A tryptophan on a β-strand, next to a helical stretch rich in tyrosine and leucine, is the landmark of this site on the ribosomal silencing factor RsfS from Candidatus Kinetoplastibacterium.

Target sequence: MCIDKLQQNIIEILEDLKSQDIVILDTKSNTILFDKMIITTSSSNRHGRAIATNLYKTKNKLNKSIKIEGVENGDWIIVDLEDIVVHIMQKDYRDLYDLESLWNK

Starting nanobody, numbered sequentially rather than by an antibody scheme: EVQLVESGGGLVQPGGSLRLSCVGSGRTEDILVTGWYRQAPGQEPEFLARILPLDITDYADSVKGRFTISRDLAKSTVYLQMDYLKPEDTAVYYCNAGRWGSLEEAWGQGTQVTVSS

The predicted pose of the binder on its target:
């Protein structure tokens, strides 16, 4: 599956689960273990875990191995889909660390 | 809680290299992000680099290509390799850590780096 199709599949899941403020960043120029970063806002730790669980359940459709960190806490979950890393963050974590400003250059 | 201690600072000539270490103790399993900042006298602190889970790294533009953040989880240590040092890199260097479930960050005491001929 090409990276654009992977991205589209991820975005559909995020939208279906009502995550907010989806941002897509091209990270190839910085270093790299991955080519893109997707950042989205969850409304609660349970909502963030639901999003991560749905990404995991579709791994065969996505044809990727998936690593997940932060699920136990749920405030900031990182989903590694090899070419794309997804950050699922509650708003105050997203505001504090502001990943977008460092990568959106 | 988490305590952080920086080391590896010192005097170096322009063009030289140093490796800083940030050693964590306490509840280091809770660390989500570790970052490096610097502050010169009379200036605001400057973000340099950070490392997240899965070895995801971010760098300030001012240090990309010259500084490299890395870590050794077994030693609870985060490193900042600094190459091609310039006089304007002279500052006190701090590491900090954010952890799961808290918006409060822990900070080290700092280590002085001086780049001078």
């Amino acid at each position: 599956m090409c990276i654009d199709k992977l991205q589209q599949n991820i975005i559909e899941i995020l939208e279906d689960l009502k995550s907010q403020d989806i941002v897509i960043l091209d990270t190839k120029s910085n270093t790299i273990l991955f080519d893109k970063m997707i950042i989205t806002t969850s409304s609660s730790n349970r909502h963030g875990r639901a999003i991560a669980t749905n990404l995991y359940k579709t791994k065969n459709k996505l044809n990727k191995s998936i690593k997940i960190e932060g699920v136990e806490n749920g405030d900031w979950i990182i989903v590694d889909l090899e070419d794309i890393v997804v950050h699922i963050m509650q708003k105050d974590y997203r505001d504090l660390y502001d990943l977008e400003s460092l990568w959106n250059k | 809680e988490v305590q952080l201690v920086e080391s590896g600072g010192g005097l170096v000539q322009p063009g030289g290299s140093l490796r800083l270490s940030c050693v964590g103790s306490g509840r280091t399993e809770d660390i989500l992000v570790t970052g490096w900042y610097r502050q010169a006298p009379g200036q605001e602190p400057e973000f340099l680099a950070r490392i997240l889970p899965l070895d995801i790294t971010d760098y300030a533009d001012s240090v990309k290509g010259r500084f490299t953040i890395s870590r050794d989880l077994a030693k609870s240590t985060v490193y900042l390799q600094m190459d091609y040092l310039k006089p304007e890199d002279t500052a006190v260097y701090y590491c900090n850590a954010g952890r799961w479930g808290s918006l409060e960050e822990a900070w080290g005491q700092g280590t002085q780096v001086t780049v001078s001929s």

All structures were modelled, and each effect came from comparing predicted interfaces, not from measurement.

## Candidate 1: Leu32 to Tyr

Following Leu32 to Tyr in CDR1, the target was predicted to be bound less well than by the starting design. Leucine had rested against the target's Trp76. Tyrosine gave no reliable pose, perhaps because its ring was too bulky there.

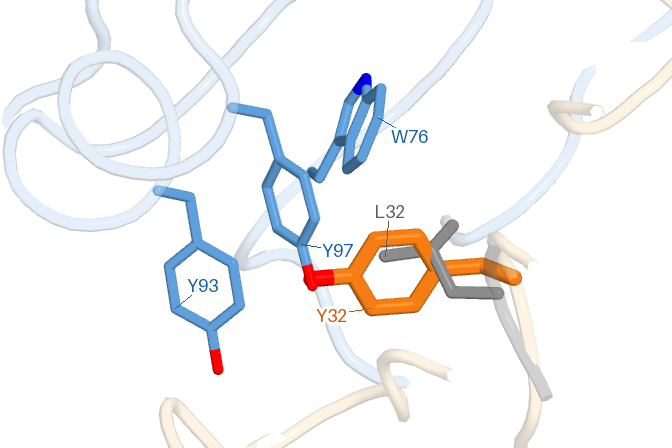
Leu32 to Tyr near the target's Trp76, Tyr93 and Tyr97, with the old side chain gray, the new one orange and target residues blue. These views use one predicted model apiece and draw its polar contacts as dashes; some don't hold up in repeat predictions, and the text doesn't count them.

## Candidate 2: Leu54 to Lys

The Leu54 to Lys variant was expected to lose affinity. This CDR2 leucine lay against the target's Glu69, so a positive charge might seem suitable, but the complex could not be modelled confidently.

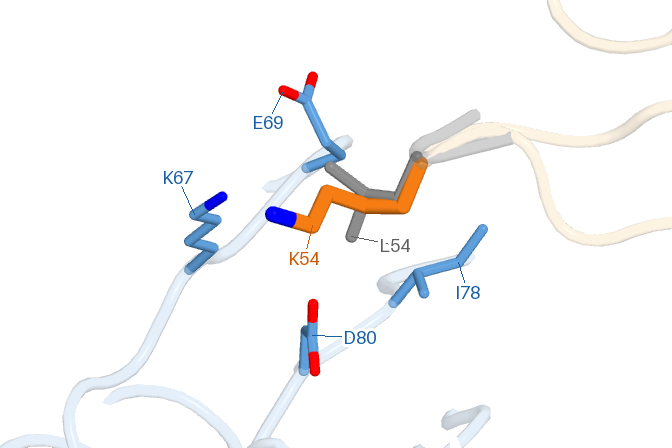
Leu54 to Lys, overlaid on the earlier pose, near the target's Lys67, Glu69, Ile78 and Asp80.

## Candidate 3: Gly98 to Val

Gly98 to Val in CDR3 was a probable impairment. Glycine only grazed the target's Tyr97, and valine left the docking uncertain. A branched side chain may have crowded the loop.

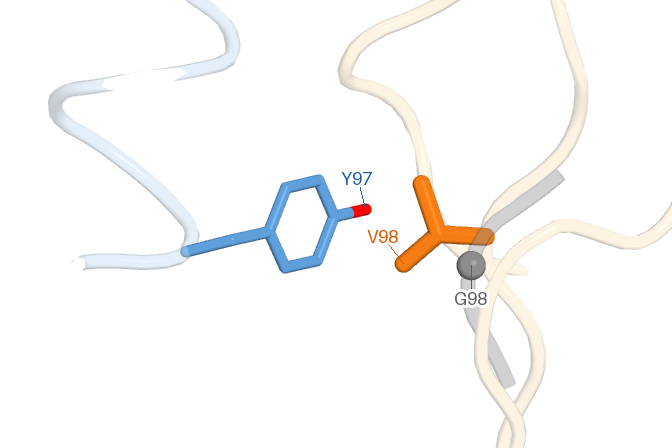
Gly98 to Val beside the target's Tyr97.

## Candidate 4: Ser102 to Thr

After Ser102 to Thr in CDR3, predicted binding improved. The position kept its backbone hydrogen bond to the target's Tyr93, and the binder's Arg99 gained one to the same residue. Threonine's branching may have steadied the loop. This became the working design.

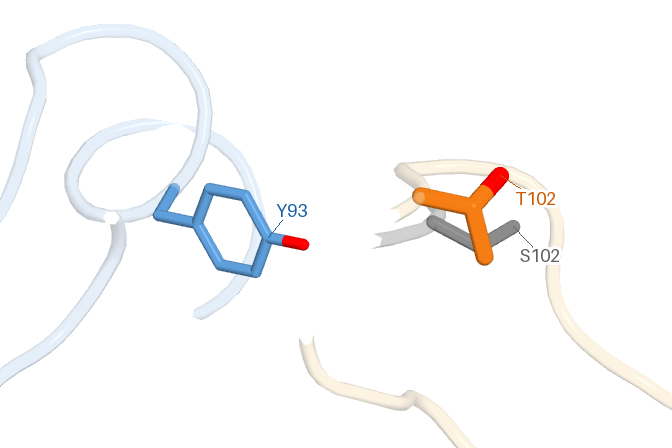
Ser102 to Thr beside the target's Tyr93.

## Candidate 5: Val33 to Pro

The Val33 to Pro variant lost much of its predicted affinity. In CDR1, valine touched both Trp76 and Tyr97 of the target. Proline, which restricts the backbone and lacks an amide hydrogen, yielded no dependable pose and may have distorted the loop.

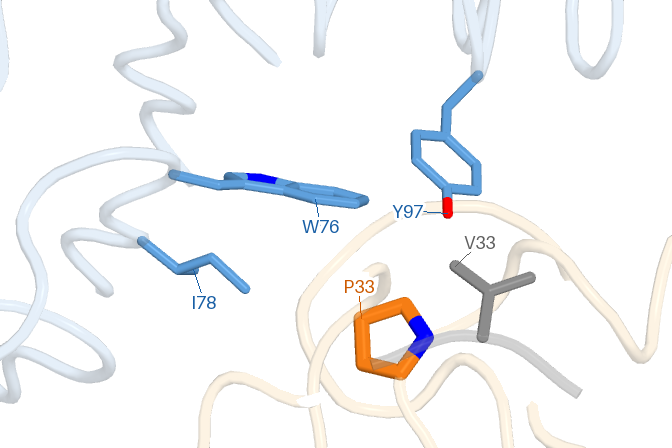
Val33 to Pro near the target's Trp76, Ile78 and Tyr97.

## Candidate 6: Gly101 to Tyr

Gly101 to Tyr in CDR3 was a probable impairment, and a large one. Glycine's backbone had hydrogen-bonded to the target's Tyr93, while the variant found no convincing placement. Such a close approach probably left little room for a ring.

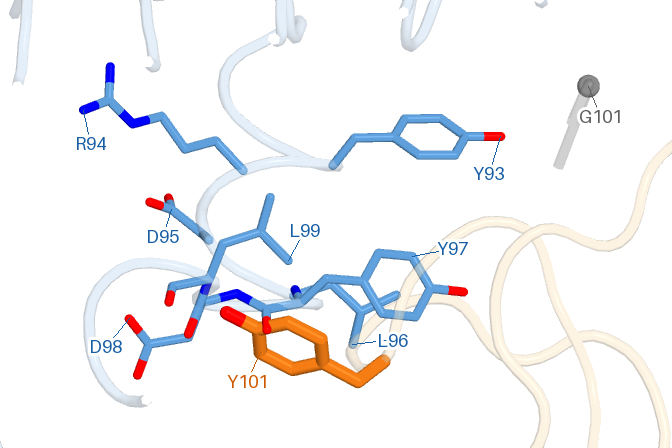
Gly101 to Tyr, overlaid on the earlier pose, near the target's Tyr93 through Leu99.

## Candidate 7: Gly98 to Asp

Following Gly98 to Asp, modelled binding was far weaker. The light touch on the target's Tyr97 gave way to an uncertain pose. Aspartate may have added the cost of burying a charge to that of crowding.

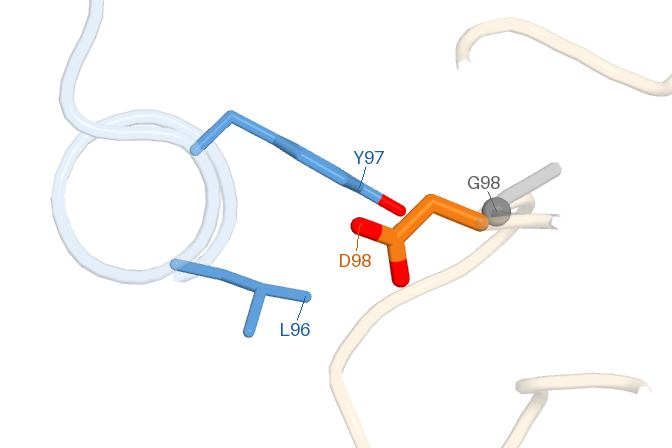
Gly98 to Asp, overlaid on the earlier pose, near the target's Leu96 and Tyr97.

## Candidate 8: Leu52 to Phe

The Leu52 to Phe variant gained greatly in predicted affinity. In the working design, this CDR2 leucine reached only the target's Leu99, whereas phenylalanine spanned its Tyr97, Leu99 and Leu102. Fuller coverage of that hydrophobic patch apparently outweighed a lost hydrogen bond from the binder's Arg50 to the backbone of the target's Tyr97. The mutation was carried forward alongside Thr102.

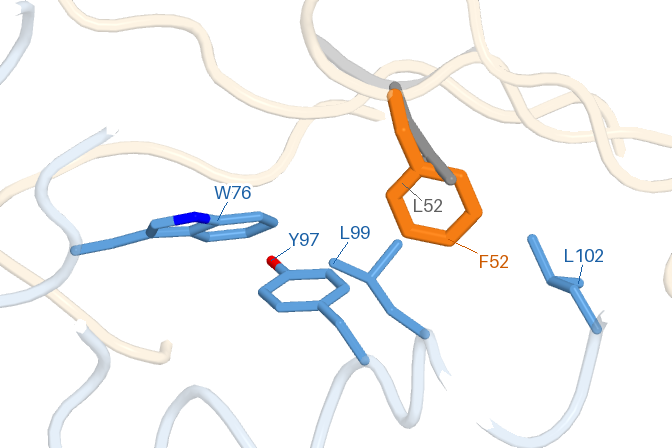
Leu52 to Phe among the target's Trp76, Tyr97, Leu99 and Leu102.

## Candidate 9: Leu32 to Phe

Leu32 to Phe was a large predicted setback. The ring kept leucine's contact with the target's Trp76 and added its Tyr93 and Tyr97. However, the binder's Val33 and Pro53 lost Trp76, even as Phe52 picked it up, and Arg99 lost its backbone bond to the target's Tyr93. As with tyrosine, the bulk seemed a poor fit, here gaining contacts at its neighbors' expense.

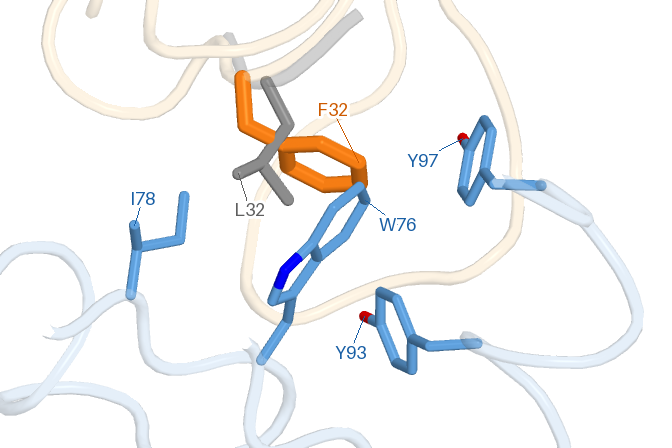
Leu32 to Phe among the target's Trp76, Ile78, Tyr93 and Tyr97.

## Candidate 10: Arg50 to Glu

With Arg50 to Glu in CDR2, the target was expected to be bound far less well. Arginine by now only brushed the target's Leu96 and Tyr97, yet glutamate produced no trustworthy pose. Those contacts explain little, though charge reversal near a helix bearing several aspartates could have mattered.

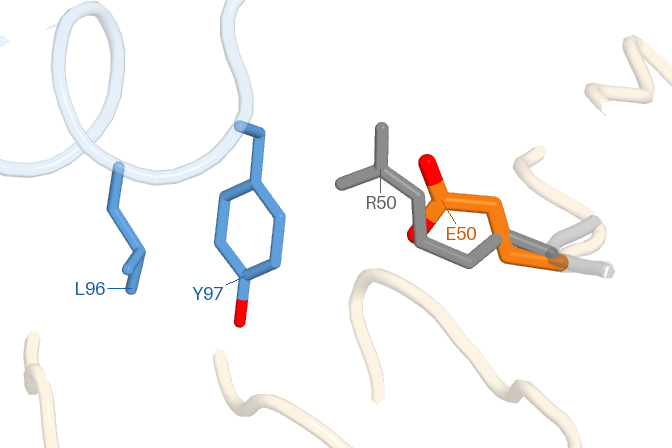
Arg50 to Glu, overlaid on the earlier pose, near the target's Leu96 and Tyr97.

## Candidate 11: Trp100 to His

The Trp100 to His variant was computed to gain affinity. This CDR3 tryptophan had covered the target's Glu69, Gly70, Asn73 and Trp76, hydrogen-bonding to the Trp76 backbone. Histidine kept only Asn73 and Trp76 but formed a hydrogen bond to the target's Asp75. The binder's Leu103 also reached the target's Leu96, while Phe52 and Glu105 lost touch with the target's Tyr97. A smaller, polar ring seemed to suit this acidic loop, and His100 joined the working design.

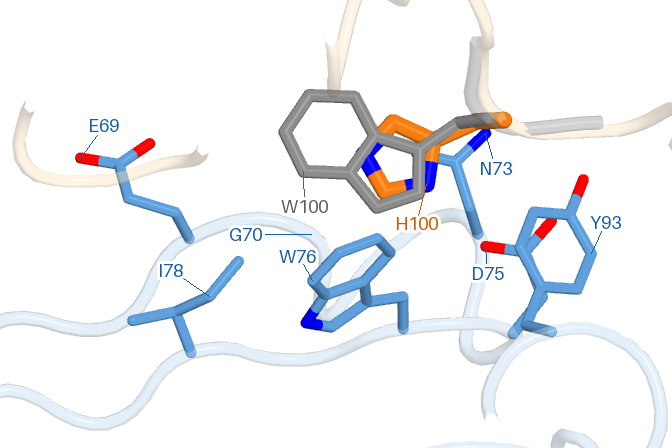
Trp100 to His near the target's Glu69, Gly70, Asn73, Asp75 and Trp76.

## Candidate 12: Gly98 to Ala

Gly98 to Ala was a probable impairment. The methyl group settled against the target's Tyr97, and the binder's Glu105 regained a hydrogen bond to that residue, so the contacts do not explain the loss. Taken with valine and aspartate, it suggested that the loop needed glycine's flexibility or small size.

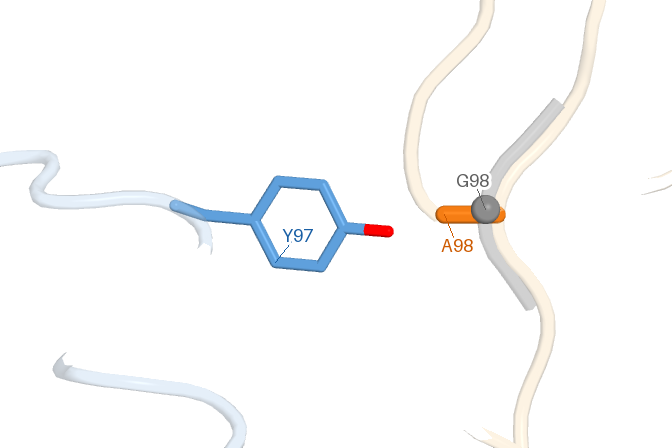
Gly98 to Ala beside the target's Tyr97.

## Candidate 13: Leu54 to Tyr

Following Leu54 to Tyr, predicted binding stayed about the same. Leucine now sat on the target's Phe34 and Val85. Tyrosine kept both, added Ile78 and hydrogen-bonded to Asp80. The binder's Arg50 and Glu105 also bonded to the target's Tyr97, while Ile56 lost the target's Met37. This spot seemed to accept a ring more readily than lysine's charge, but the extra contacts brought no net benefit and leucine stayed.

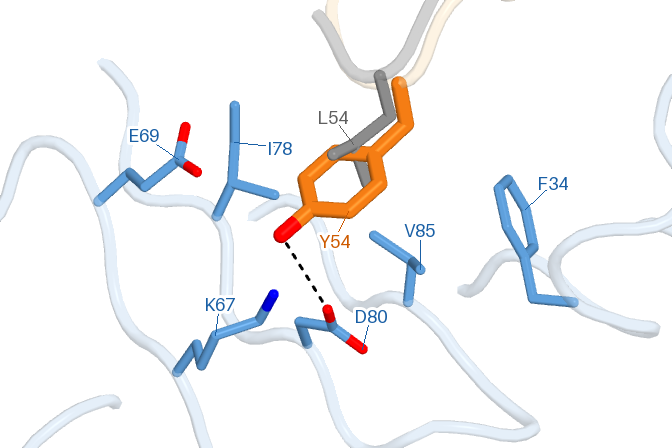
Leu54 to Tyr near the target's Phe34, Ile78, Asp80 and Val85.

## Candidate 14: Ile56 to Leu

The Ile56 to Leu variant was expected to keep roughly the working design's affinity. This CDR2 position held on to the target's Met37 and exchanged its Thr31 and Phe34 for Asn30, Leu102 and Trp103. It looked like an even trade of packing, and isoleucine was retained.

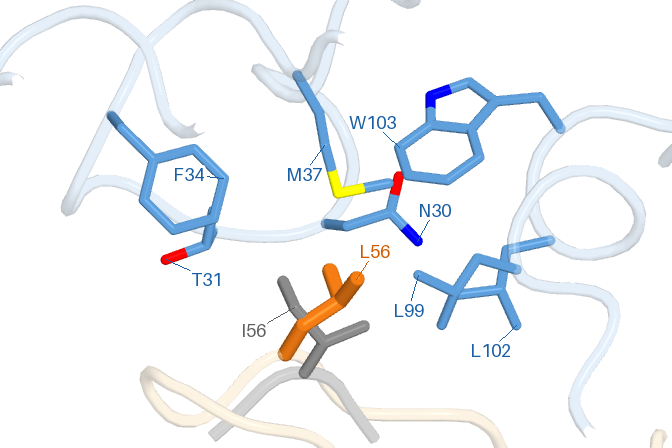
Ile56 to Leu near the target's Asn30, Thr31, Phe34, Met37, Leu102 and Trp103.

## Candidate 15: Gly101 to Phe

Gly101 to Phe was a severe predicted impairment. Glycine's backbone now bonded to both Asp75 and Tyr93 of the target, and phenylalanine could not be docked with confidence. Tyrosine's hydroxyl was therefore unlikely to have been the main problem earlier.

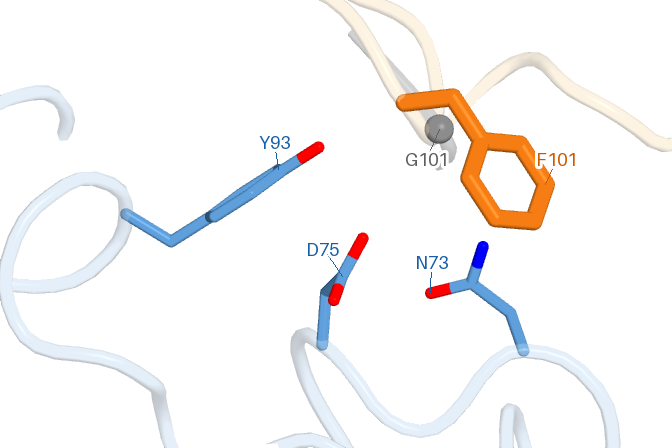
Gly101 to Phe near the target's Asn73, Asp75 and Tyr93.

## Candidate 16: Gly101 to Trp

After Gly101 to Trp, computed binding fell sharply. No credible pose replaced the one with backbone bonds to the target's Asp75 and Tyr93. All three aromatics pointed to a lack of space or a need for glycine's backbone angles.

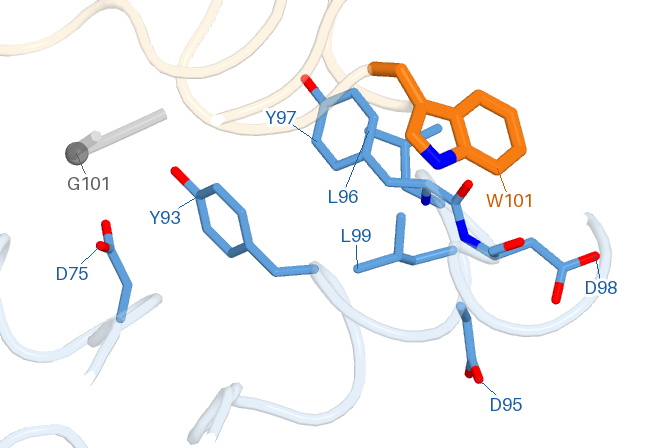
Gly101 to Trp, overlaid on the earlier pose, near the target's Asp75, Tyr93 and Asp95 through Leu99.

## Candidate 17: Leu103 to Pro

The Leu103 to Pro variant was predicted to lose a great deal of affinity. This CDR3 leucine had lain across the target's Asp92, Tyr93 and Leu96. Proline left the complex poorly defined, plausibly because it had less reach and bent the loop.

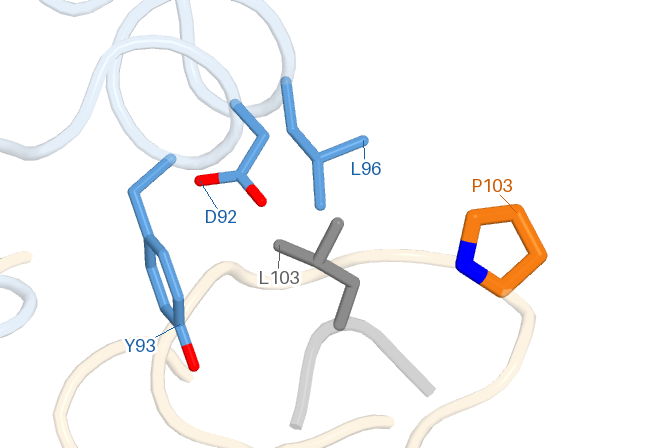
Leu103 to Pro, overlaid on the earlier pose, near the target's Asp92, Tyr93 and Leu96.

## Candidate 18: Asp58 to Met

Asp58 to Met in CDR2 was a probable impairment. Both side chains touched the target's Leu102, so the greasier one found no new partner. The binder's Ile56 lost the target's Met37, while Glu105 gained a hydrogen bond to the target's Tyr97. These small shifts offer no clear explanation.

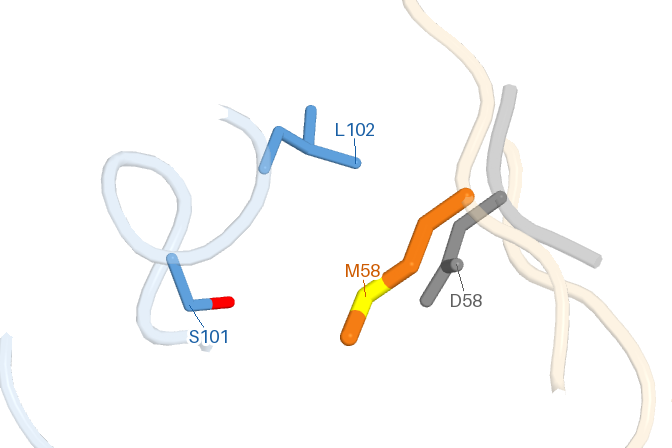
Asp58 to Met near the target's Ser101 and Leu102.

## What the target wants

The best design was candidate 11, which combined Ser102 to Thr, Leu52 to Phe and Trp100 to His. Its interface was modelled confidently, with predicted binding far better than at the start.

Final sequence: EVQLVESGGGLVQPGGSLRLSCVGSGRTEDILVTGWYRQAPGQEPEFLARIFPLDITDYADSVKGRFTISRDLAKSTVYLQMDYLKPEDTAVYYCNAGRHGTLEEAWGQGTQVTVSS

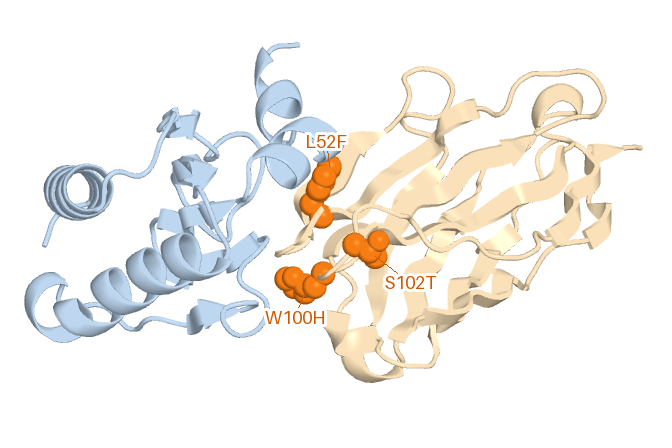
The final complex, with the target pale blue, the binder pale orange and the changed side chains as orange spheres.

The predictions favored a hydrophobic grip with rings in selected places. Binder position 52 preferred phenylalanine against the target's Leu99 and Leu102, while the compact Leu32 and Val33, along with Pro53, covered the target's Trp76. Near the target's Phe34, position 54 accepted leucine or tyrosine, and position 56 accepted isoleucine or leucine.

In CDR3, they favored backbone hydrogen bonds from Arg99, Gly101 and Thr102 to the target's Tyr93, a small polar ring at position 100 for the target's Asp75, and leucine at 103 against the helix.

They argued against side chains at binder position 98, aromatics at 32 or 101, proline at 33 or 103, glutamate at 50, lysine at 54 and methionine at 58. Extra contacts alone were a poor guide to predicted binding.